# Fitting an antibody to a molybdopterin synthase sulfur carrier

A site that combines aromatic side chains, scattered charges and a glycine-rich loop poses a mixed chemical problem. A binder has to cover the nonpolar surface, accommodate the charges and hold a stretch of chain that offers little besides backbone. Here that site belonged to the molybdopterin synthase sulfur carrier subunit from Caldilineaceae, and the binder was an antibody Fv.

Target sequence: MEVRVRLFATLRQQAGWSQQPLTLPDGATLRDALAEIDRQYPALSIGTRTFYAAVNQEYAKGEQLLRDGDEVAIFPPVSGGGIDERMTRWQDDGTAG

Starting design: VH: EVQLVESGGGLVQPGGSLRLSCAASGFTFSRYDIHWVRQAPGKGLEWVAVVFIEYGVTNYADSVKGRFTISADTSKNTAYLQMNSLRAEDTAVYYCSRPLSVDSWYPAYWGQGTLVTVSS VL: DIQMTQSPSSLSASVGDRVTITCRASQDTDGGVAWYQQKPGKAPKLLIYSDSTLQSGVPSRFSGSRSGTDFTLTISSLQPEDFATYYCQQYDIDRLTWTFGQGTKVEIK

Predicted complex (target, then binder):
């Protein structure tokens, strides 16, 4: 199956793209999609940073099943500039700006 | 000046529907997350839903998931809360709120609230 | 799930008293805590964000602090306009939600 991956904020800047297709086995979950993105784009550090995902514009957790044509959005909880210093878990130091 | 103005509250029977509006002005609407927070009479604040307008992403409290739908219309600078299958426990003043900045999660700007009463 | 437990649920105090309100998070989080004042019939007003940063226009008698998962709002010398209900709030990073404490009502003695 194929899904569309969308990146926002600093993730988009780090990847150099905002939207790409991703091929997954049938029956794949959101967790499987995130693992595959981490494998194809290791500079994003998906496996070691806190990111959030949405499936078809609704916030989703890793166990959600994906279907052909789904959109997977990946975003930080807060993008850079004026942020609380204690929100470092969902933003890498220095990568927001 | 940042302003949020809620409307659409009223009396509705259990099982009914109601649509709330949050008209926004004084800021770039599409760049913010807009939230609904409710307060039952004599009770505390309960977060209900969010729309991250730039990301096109929504989220809901478990108590309303499947019954309420949050949306935004950037051409009207207005967020909406469609409330279906209403219950007595949904009786509350409903506030819309915006965080302090686009990079903040602290509700800083609030409307005046709109009262929803669910009663037979 | 992050739960914010406020204590006390209410207190009685006199003008000039030092008032302390505590909020405890059920787990350590990356987000800061904010404090709100609410008077009857009004929307909440932001007092403090990021644990200790005073919002513009808020009197300096209000202060906030953090020790681990315990967060404290202090009013150094209570004024007549400070009789209200106070809420702590934190961002729940795992759920993308705002979580509020149950509130503390500050009443005149």
């Amino acid at each position: 199956m194929e899904v569309r991956v969308r990146l926002f904020a600093t993730l988009r800047q780090q990847a150099g793209w905002s939207q790409q297709p991703l091929t997954l086995p049938d029956g794949a979950t959101l967790r499987d999609a995130l693992a595959e993105i981490d494998r194809q784009y290791p500079a994003l550090s998906i496996g070691t940073r806190t990111f959030y995902a949405a499936v078809n514009q609704e916030y989703a957790k890793g166990e959600q099943l994906l279907r052909d044509g789904d959109e997977v959005a990946i975003f930080p909880p807060v993008s850079g500039g004026g942020i609380d210093e204690r929100m470092t878990r969902w933003q890498d130091d220095g990568t927001a700006g | 000046e940042v302003q949020l103005v809620e409307s659409g509250g009223g009396l509705v029977q259990p099982g009914g529907s109601l649509r709330l509006s949050c008209a926004a002005s004084g800021f770039t609407f599409s760049r913010y997350d807009i939230h609904w927070v409710r307060q039952a009479p004599g009770k505390g604040l309960e977060w209900v839903a969010v729309v991250f307008i730039e990301y096109g992403v929504t989220n809901y409290a478990d108590s309303v998931k499947g019954r309420f739908t949050i949306s935004a219309d950037t051409s009207k600078n207005t967020a909406y809360l469609q409330m279906n299958s209403l219950r007595a426990e949904d009786t509350a003043v409903y506030y819309c709120s915006r965080p302090l900045s686009v990079d903040s999660w602290y509700p800083a700007y609030w409307g005046q609230g709109t009262l929803v009463t669910v009663s037979s | 799930d992050i739960q914010m437990t406020q204590s006390p649920s209410s207190l009685s105090a006199s003008v000039g008293d030092r008032v302390t309100i505590t909020c405890r998070a059920s787990q350590d989080t990356d987000g800061g805590v904010a404090w709100y004042q609410q008077k009857p019939g009004k929307a909440p007003k932001l007092l403090i964000y990021s644990d200790s940063t005073l919002q513009s226009g808020v009197p300096s008698r209000f202060s906030g602090s953090r020790s681990g998962t315990d967060f404290t709002l202090t009013i150094s010398s209570l004024q007549p306009e400070d009789f209200a209900t106070y809420y702590c709030q934190q961002y729940d990073i795992d759920r993308l939600t705002w979580t509020f404490g149950q509130g503390t009502k500050v009443e005149i003695k």

All structures and binding effects were predicted by a model, and experiments might show otherwise. Residues are numbered sequentially along each chain, without an antibody numbering scheme, and "heavy" and "light" always denote the binder.

In the starting complex, heavy Tyr55 and Val57 of CDR-H2 together covered target Phe8, Ala54, Tyr59 and Phe75, while heavy Thr58 paired its backbone with target Gln57 and Tyr59. Heavy Trp105 of CDR-H3 lay against target Pro77, Val78 and Met87, and the light chain's CDR-L3 gathered around target Tyr52. Each mutant was made from, and compared with, the baseline, meaning the best design up to that point.

## Light S50W

The light S50W mutant ranked lower than the baseline. Light Ser50, in CDR-L2, had only grazed target Asp84, and the tryptophan could not be placed reliably. A large indole may have been hard to accommodate beside this polar surface.

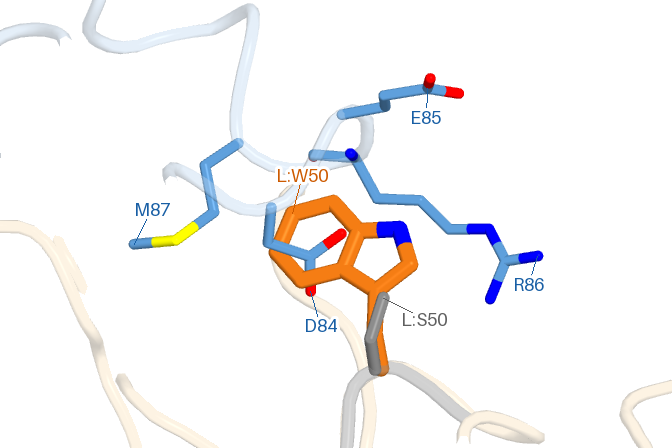
Light S50W is overlaid on the earlier pose near target Asp84 and Arg86, with the old side chain gray, the new one orange and target residues blue. Dashes in these pictures mark polar contacts in a single prediction; the discussion ignores those that don't recur across predictions.

## Light D30W

With light D30W, predicted affinity fell. This CDR-L1 aspartate had formed a salt bridge with target Arg89, shared a backbone hydrogen bond with target Met87 and touched target Trp90. The mutant gave no dependable pose, but lost charge and added bulk were both plausible costs.

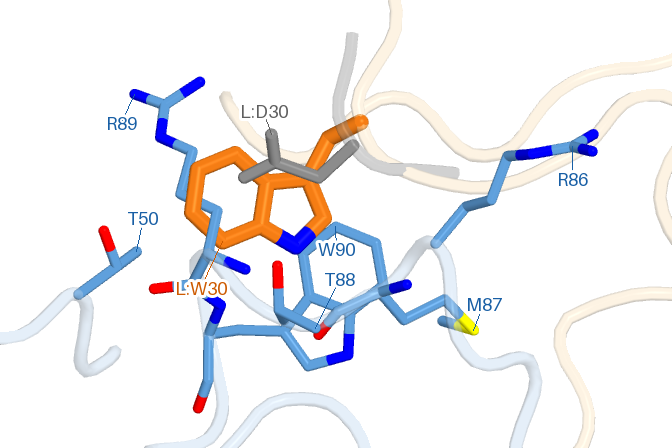
Light D30W is overlaid on the earlier pose beside target Met87, Arg89 and Trp90.

## Heavy D103N

Heavy D103N made the design less likely to bind, by the model. The CDR-H3 aspartate had brushed the target loop between Val78 and Ile83. Asparagine keeps the size and removes the charge, but such faint contacts and an uncertain mutant pose left the result unexplained.

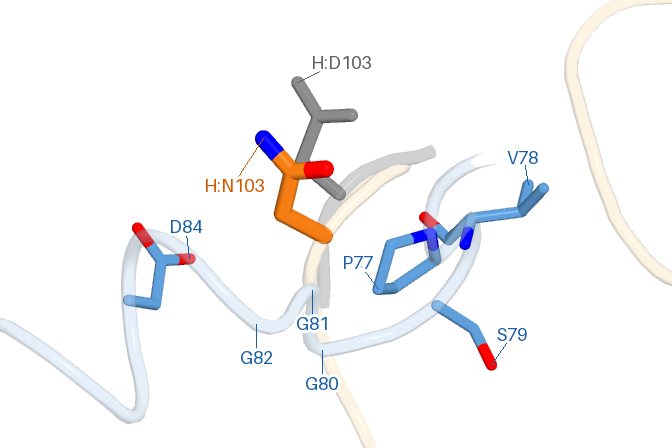
Heavy D103N is shown beside the target loop from Pro77 to Gly82.

## Heavy Y55M + light G32N

The pair heavy Y55M + light G32N ranked lower. Heavy Tyr55 had rested against target Phe8 and Phe75, whereas light Gly32, in CDR-L1, scarcely reached target Asp84 and Arg86. Flexible methionine may have replaced the flat ring poorly, although the new geometry was unresolved and either substitution could have been responsible.

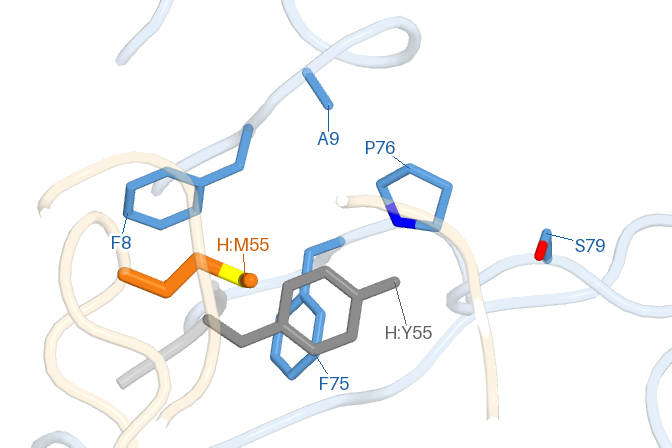
Heavy Y55M is shown with target Phe8, Phe75 and Pro76.

## Light L96F

Predicted affinity fell with light L96F. The CDR-L3 leucine had nestled among target Tyr52, Tyr59 and Phe75. No trustworthy pose emerged for phenylalanine, whose larger, rigid ring perhaps fitted less well between those three aromatics.

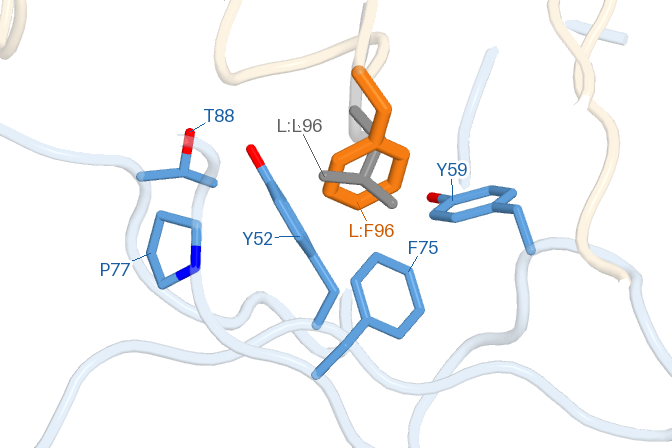
Light L96F is shown among target Tyr52, Tyr59 and Phe75.

## Heavy D103L + light Y91Q

The model judged heavy D103L + light Y91Q less likely to bind. Heavy Asp103 had skirted the target's glycine-rich loop, and light Tyr91, in CDR-L3, had leaned on target Met87. A nonpolar group near exposed backbone or the loss of ring packing could each have been costly, but neither new residue was located with confidence.

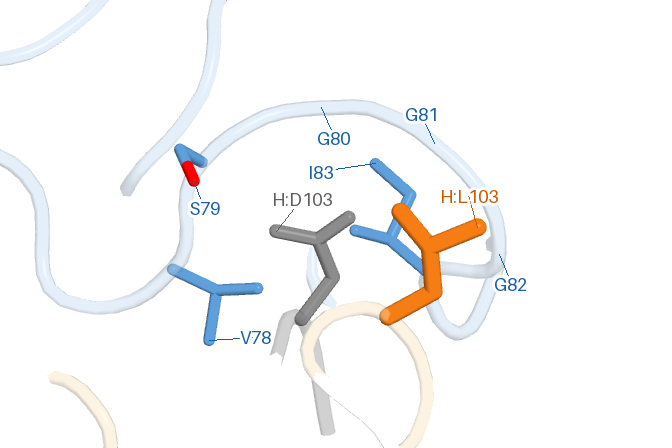
Heavy D103L is overlaid on the earlier pose along target Val78 to Ile83.

## Heavy V57A + light I93N

Combining heavy V57A + light I93N lowered the ranking. Heavy Val57 had contacted target Ala54, Tyr59 and Phe75, and light Ile93, in CDR-L3, had contacted target Tyr52 and Trp90. The mutant's pose was uncertain. Both substitutions removed nonpolar surface facing aromatic residues, a likely cost that could not be divided between them.

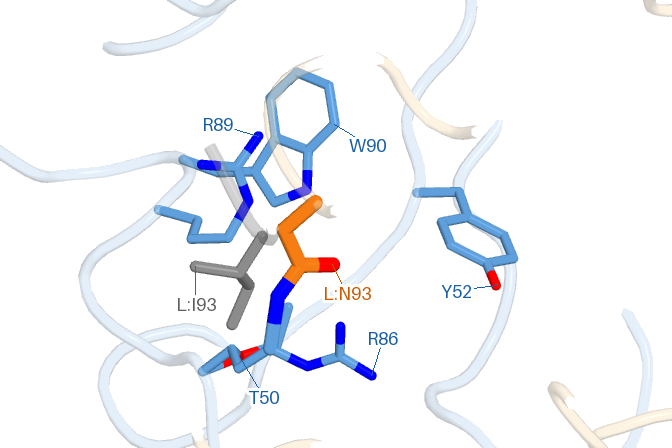
Light I93N is shown near target Tyr52 and Trp90.

## Heavy D103N + light I93V

Heavy D103N + light I93V ranked below the baseline. Valine offered one carbon fewer to target Tyr52 and Trp90, though its actual contacts could not be established. Because heavy D103N had already ranked lower alone, this mutant said little about the valine.

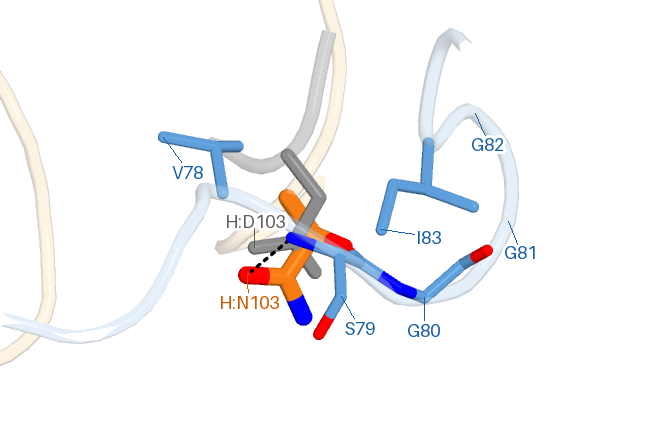
Heavy D103N is shown along target Val78 to Ile83.

## Heavy Y55G

Heavy Y55G reduced predicted affinity. Glycine removed the entire side chain that had covered target Phe8 and Phe75, and the model settled on no clear pose. This single substitution suggested that the ring mattered, although glycine may also have loosened CDR-H2.

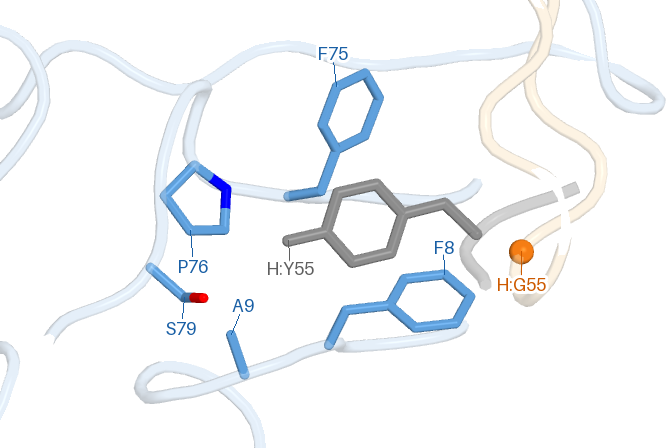
Heavy Y55G is overlaid on the earlier pose beside target Phe8 and Phe75.

## Heavy E54I

The heavy E54I mutant ranked higher and became the baseline. At this CDR-H2 position, glutamate and isoleucine alike only skimmed target Phe8. The pose shifted, and packing was lost between heavy Trp105 and target Pro77, light Asp30 and target Arg89, and light Leu96 and target Phe75. The contacts therefore did not explain the gain. One possibility was that removing a charge beside a nonpolar patch reduced the cost of shedding water.

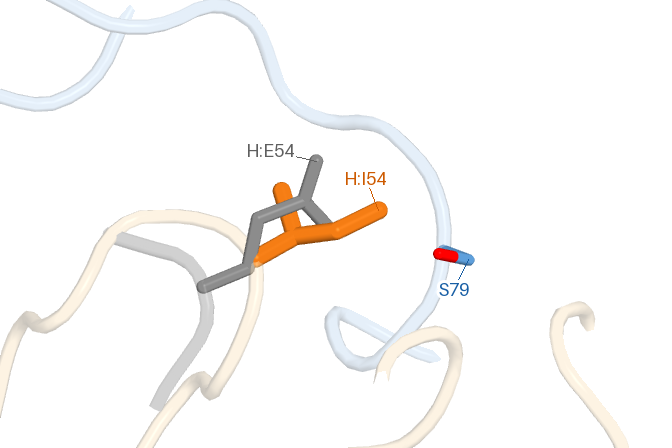
Heavy E54I is shown with target Ser79.

## Heavy Y55L

With heavy Y55L, predicted affinity fell steeply. In the new baseline, the tyrosine had lain against target Phe8, Phe75 and Pro76 and hydrogen-bonded to the backbone of that proline. Leucine, which could not be positioned reliably, has neither ring nor hydroxyl, so hydrophobicity alone appeared insufficient.

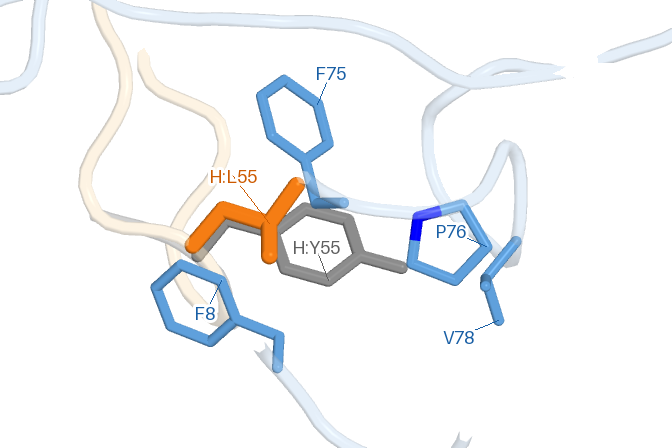
Heavy Y55L is overlaid on the earlier pose near target Phe8, Phe75, Pro76 and Val78.

## Light R95E

Predicted affinity rose with light R95E, and the substitution was carried forward. The CDR-L3 arginine had made only glancing contact with target Tyr59, whereas glutamate formed a salt bridge with target Lys61. The pose shifted, and light Ile93 lost its packing against target Met87. Offering the lysine an opposite charge probably outweighed that loss.

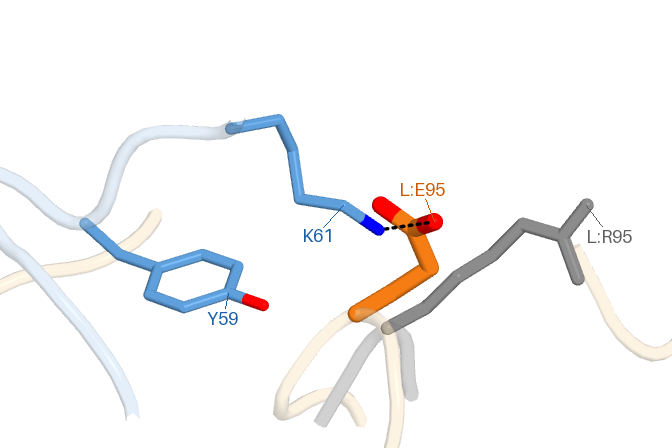
Light R95E is shown with target Tyr59 and Lys61.

## Heavy N59H

Heavy N59H left the ranking essentially unchanged and was not kept. Both the old and new CDR-H2 side chains rested on target Tyr59. In a shifted pose, heavy Asp33, Tyr55 and Val102 gained hydrogen bonds to target Ser79, showing that added contacts need not raise predicted affinity.

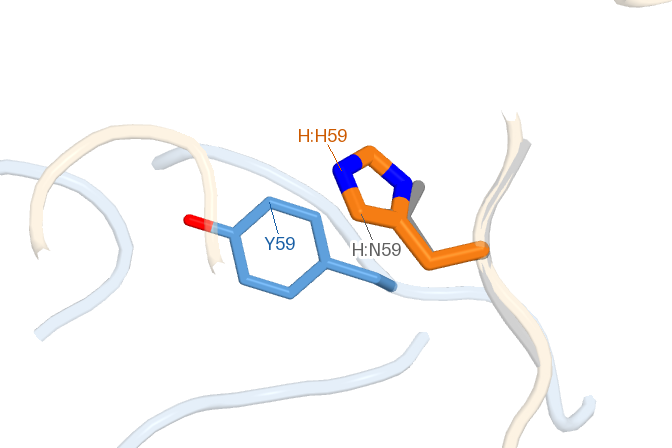
Heavy N59H is shown against target Tyr59.

## Light D30G + light I93L

Light D30G + light I93L was more likely to bind, by the model, and both substitutions joined the baseline. Light Asp30 had by now only a marginal contact with target Arg89, and glycine merely grazed target Trp90. Light Leu93 kept the backbone hydrogen bond to target Tyr52 and added packing against target Arg86 and Trp90.

As the pose shifted, heavy Asp33 and Val102 gained hydrogen bonds to target Ser79, and heavy Tyr55 gained one to the backbone of target Gly81. Leucine's different branching may have improved the fit, while the aspartate no longer had a salt bridge to lose. Neither substitution was tested alone.

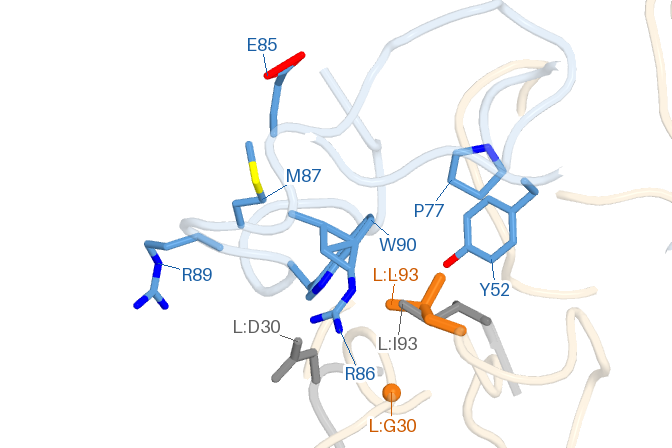
Light D30G + light I93L is shown with target Tyr52, Arg86, Arg89 and Trp90.

## Heavy Y55F + light S50A

Heavy Y55F + light S50A ranked far lower. Besides covering the aromatic patch, heavy Tyr55 had been hydrogen-bonding to the backbone of target Val78, Ser79 and Gly81, while light Ser50 had no persistent contact. Phenylalanine retains the ring but lacks the hydroxyl, making those bonds the likelier loss. The second substitution and an unresolved pose left room for doubt.

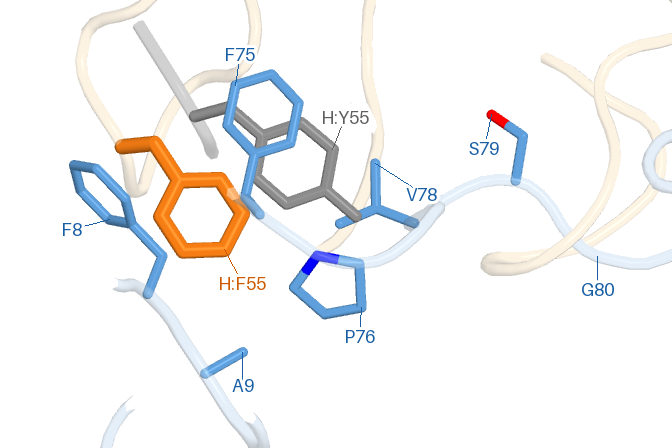
Heavy Y55F is shown with target Phe8, Phe75, Val78 and Ser79.

## Heavy D33L + light Y49N

The model found heavy D33L + light Y49N much less likely to bind. Heavy Asp33, in CDR-H1, had hydrogen-bonded to target Ser79 through both backbone and side chain, whereas light Tyr49, in the framework, made no lasting contact. No reliable pose was obtained. Leucine's side chain cannot accept a hydrogen bond, which offered an explanation, though the framework change may also have contributed.

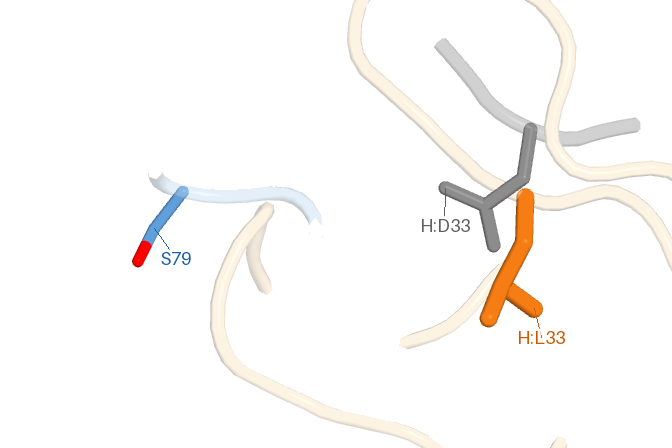
Heavy D33L is shown with target Ser79.

## Heavy Y55K + heavy Y106H

Predicted affinity fell sharply with heavy Y55K + heavy Y106H. The antibody adopted a different pose, in which heavy Lys55 lay against target Tyr52 and made none of the tyrosine's former contacts. Heavy position 106, in CDR-H3, had no consistent contact before or after. Loss of heavy Tyr55 was thus the more probable cause, although it was not isolated.

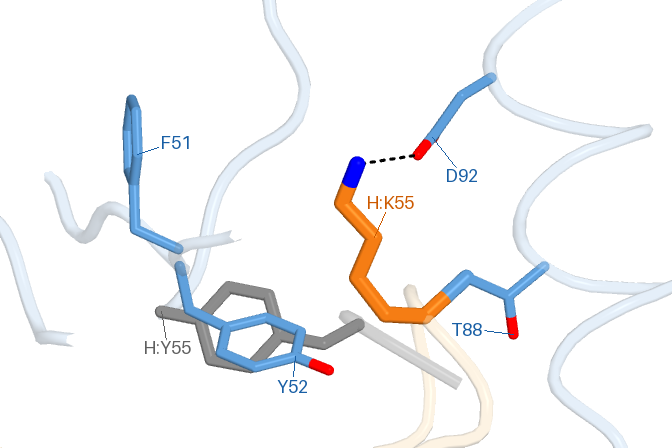
Heavy Y55K is shown near target Phe51, Tyr52, Thr88 and Asp92, with the old binder overlaid on the new pose.

## Light S52T + light T97S

Light S52T + light T97S ranked higher, and both substitutions were kept. Neither position, in CDR-L2 and CDR-L3 respectively, touched the target consistently before or after. The contacts gave no explanation, though an indirect effect on loop shape was possible.

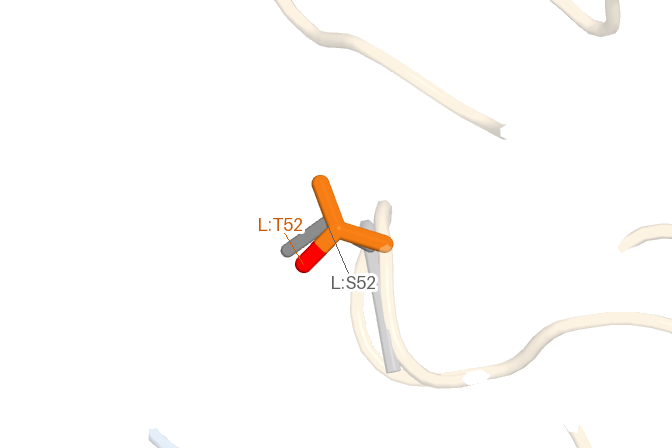
Light S52T is shown with no target residue close enough to be drawn.

## The resulting design and what the predictions favored

The best design carried heavy E54I together with light D30G + S52T + I93L + R95E + T97S. It ranked far higher than the start, and its interface was predicted with moderate confidence.

Final design: VH: EVQLVESGGGLVQPGGSLRLSCAASGFTFSRYDIHWVRQAPGKGLEWVAVVFIIYGVTNYADSVKGRFTISADTSKNTAYLQMNSLRAEDTAVYYCSRPLSVDSWYPAYWGQGTLVTVSS VL: DIQMTQSPSSLSASVGDRVTITCRASQDTGGGVAWYQQKPGKAPKLLIYSDTTLQSGVPSRFSGSRSGTDFTLTISSLQPEDFATYYCQQYDLDELSWTFGQGTKVEIK

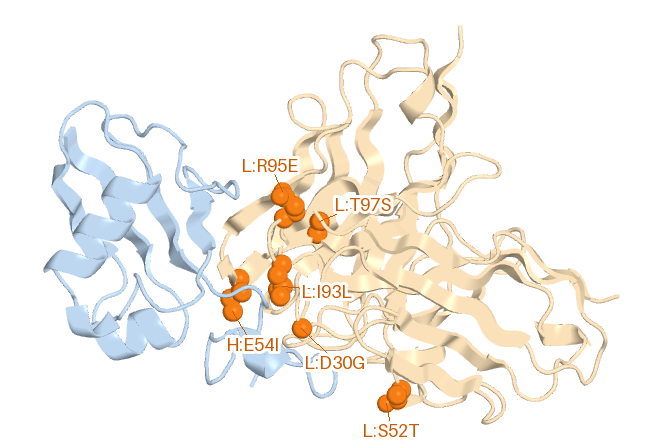
The whole final complex is shown with the target pale blue, the binder pale orange and the side chains that differ from the start as orange spheres.

The predictions most consistently favored tyrosine at heavy position 55, with a ring to cover target Phe8 and Phe75 and a hydroxyl to reach the backbone of the glycine-rich loop. That loop was also held at target Ser79 by polar heavy Asp33, the backbone of heavy Val102 and nonpolar heavy Ile54, which was preferred to glutamate. Heavy Thr58 supplied backbone pairing with target Gln57 and Tyr59, and heavy Trp105 covered target Val78 and Trp90, although neither was varied.

Against the target's aromatic residues, the favored designs used medium-sized aliphatic side chains: heavy Val57, light Leu93 and light Leu96. An acid at light position 95 suited target Lys61, and heavy Lys65 similarly complemented target Glu58.

The predictions argued against replacing heavy Tyr55, neutralizing heavy Asp103 or introducing bulky aromatics at light positions 30, 50 and 96. Replacing heavy Asp33, heavy Val57 or light Tyr91, or making light position 93 polar, also appeared unfavorable, though that evidence came only from paired substitutions.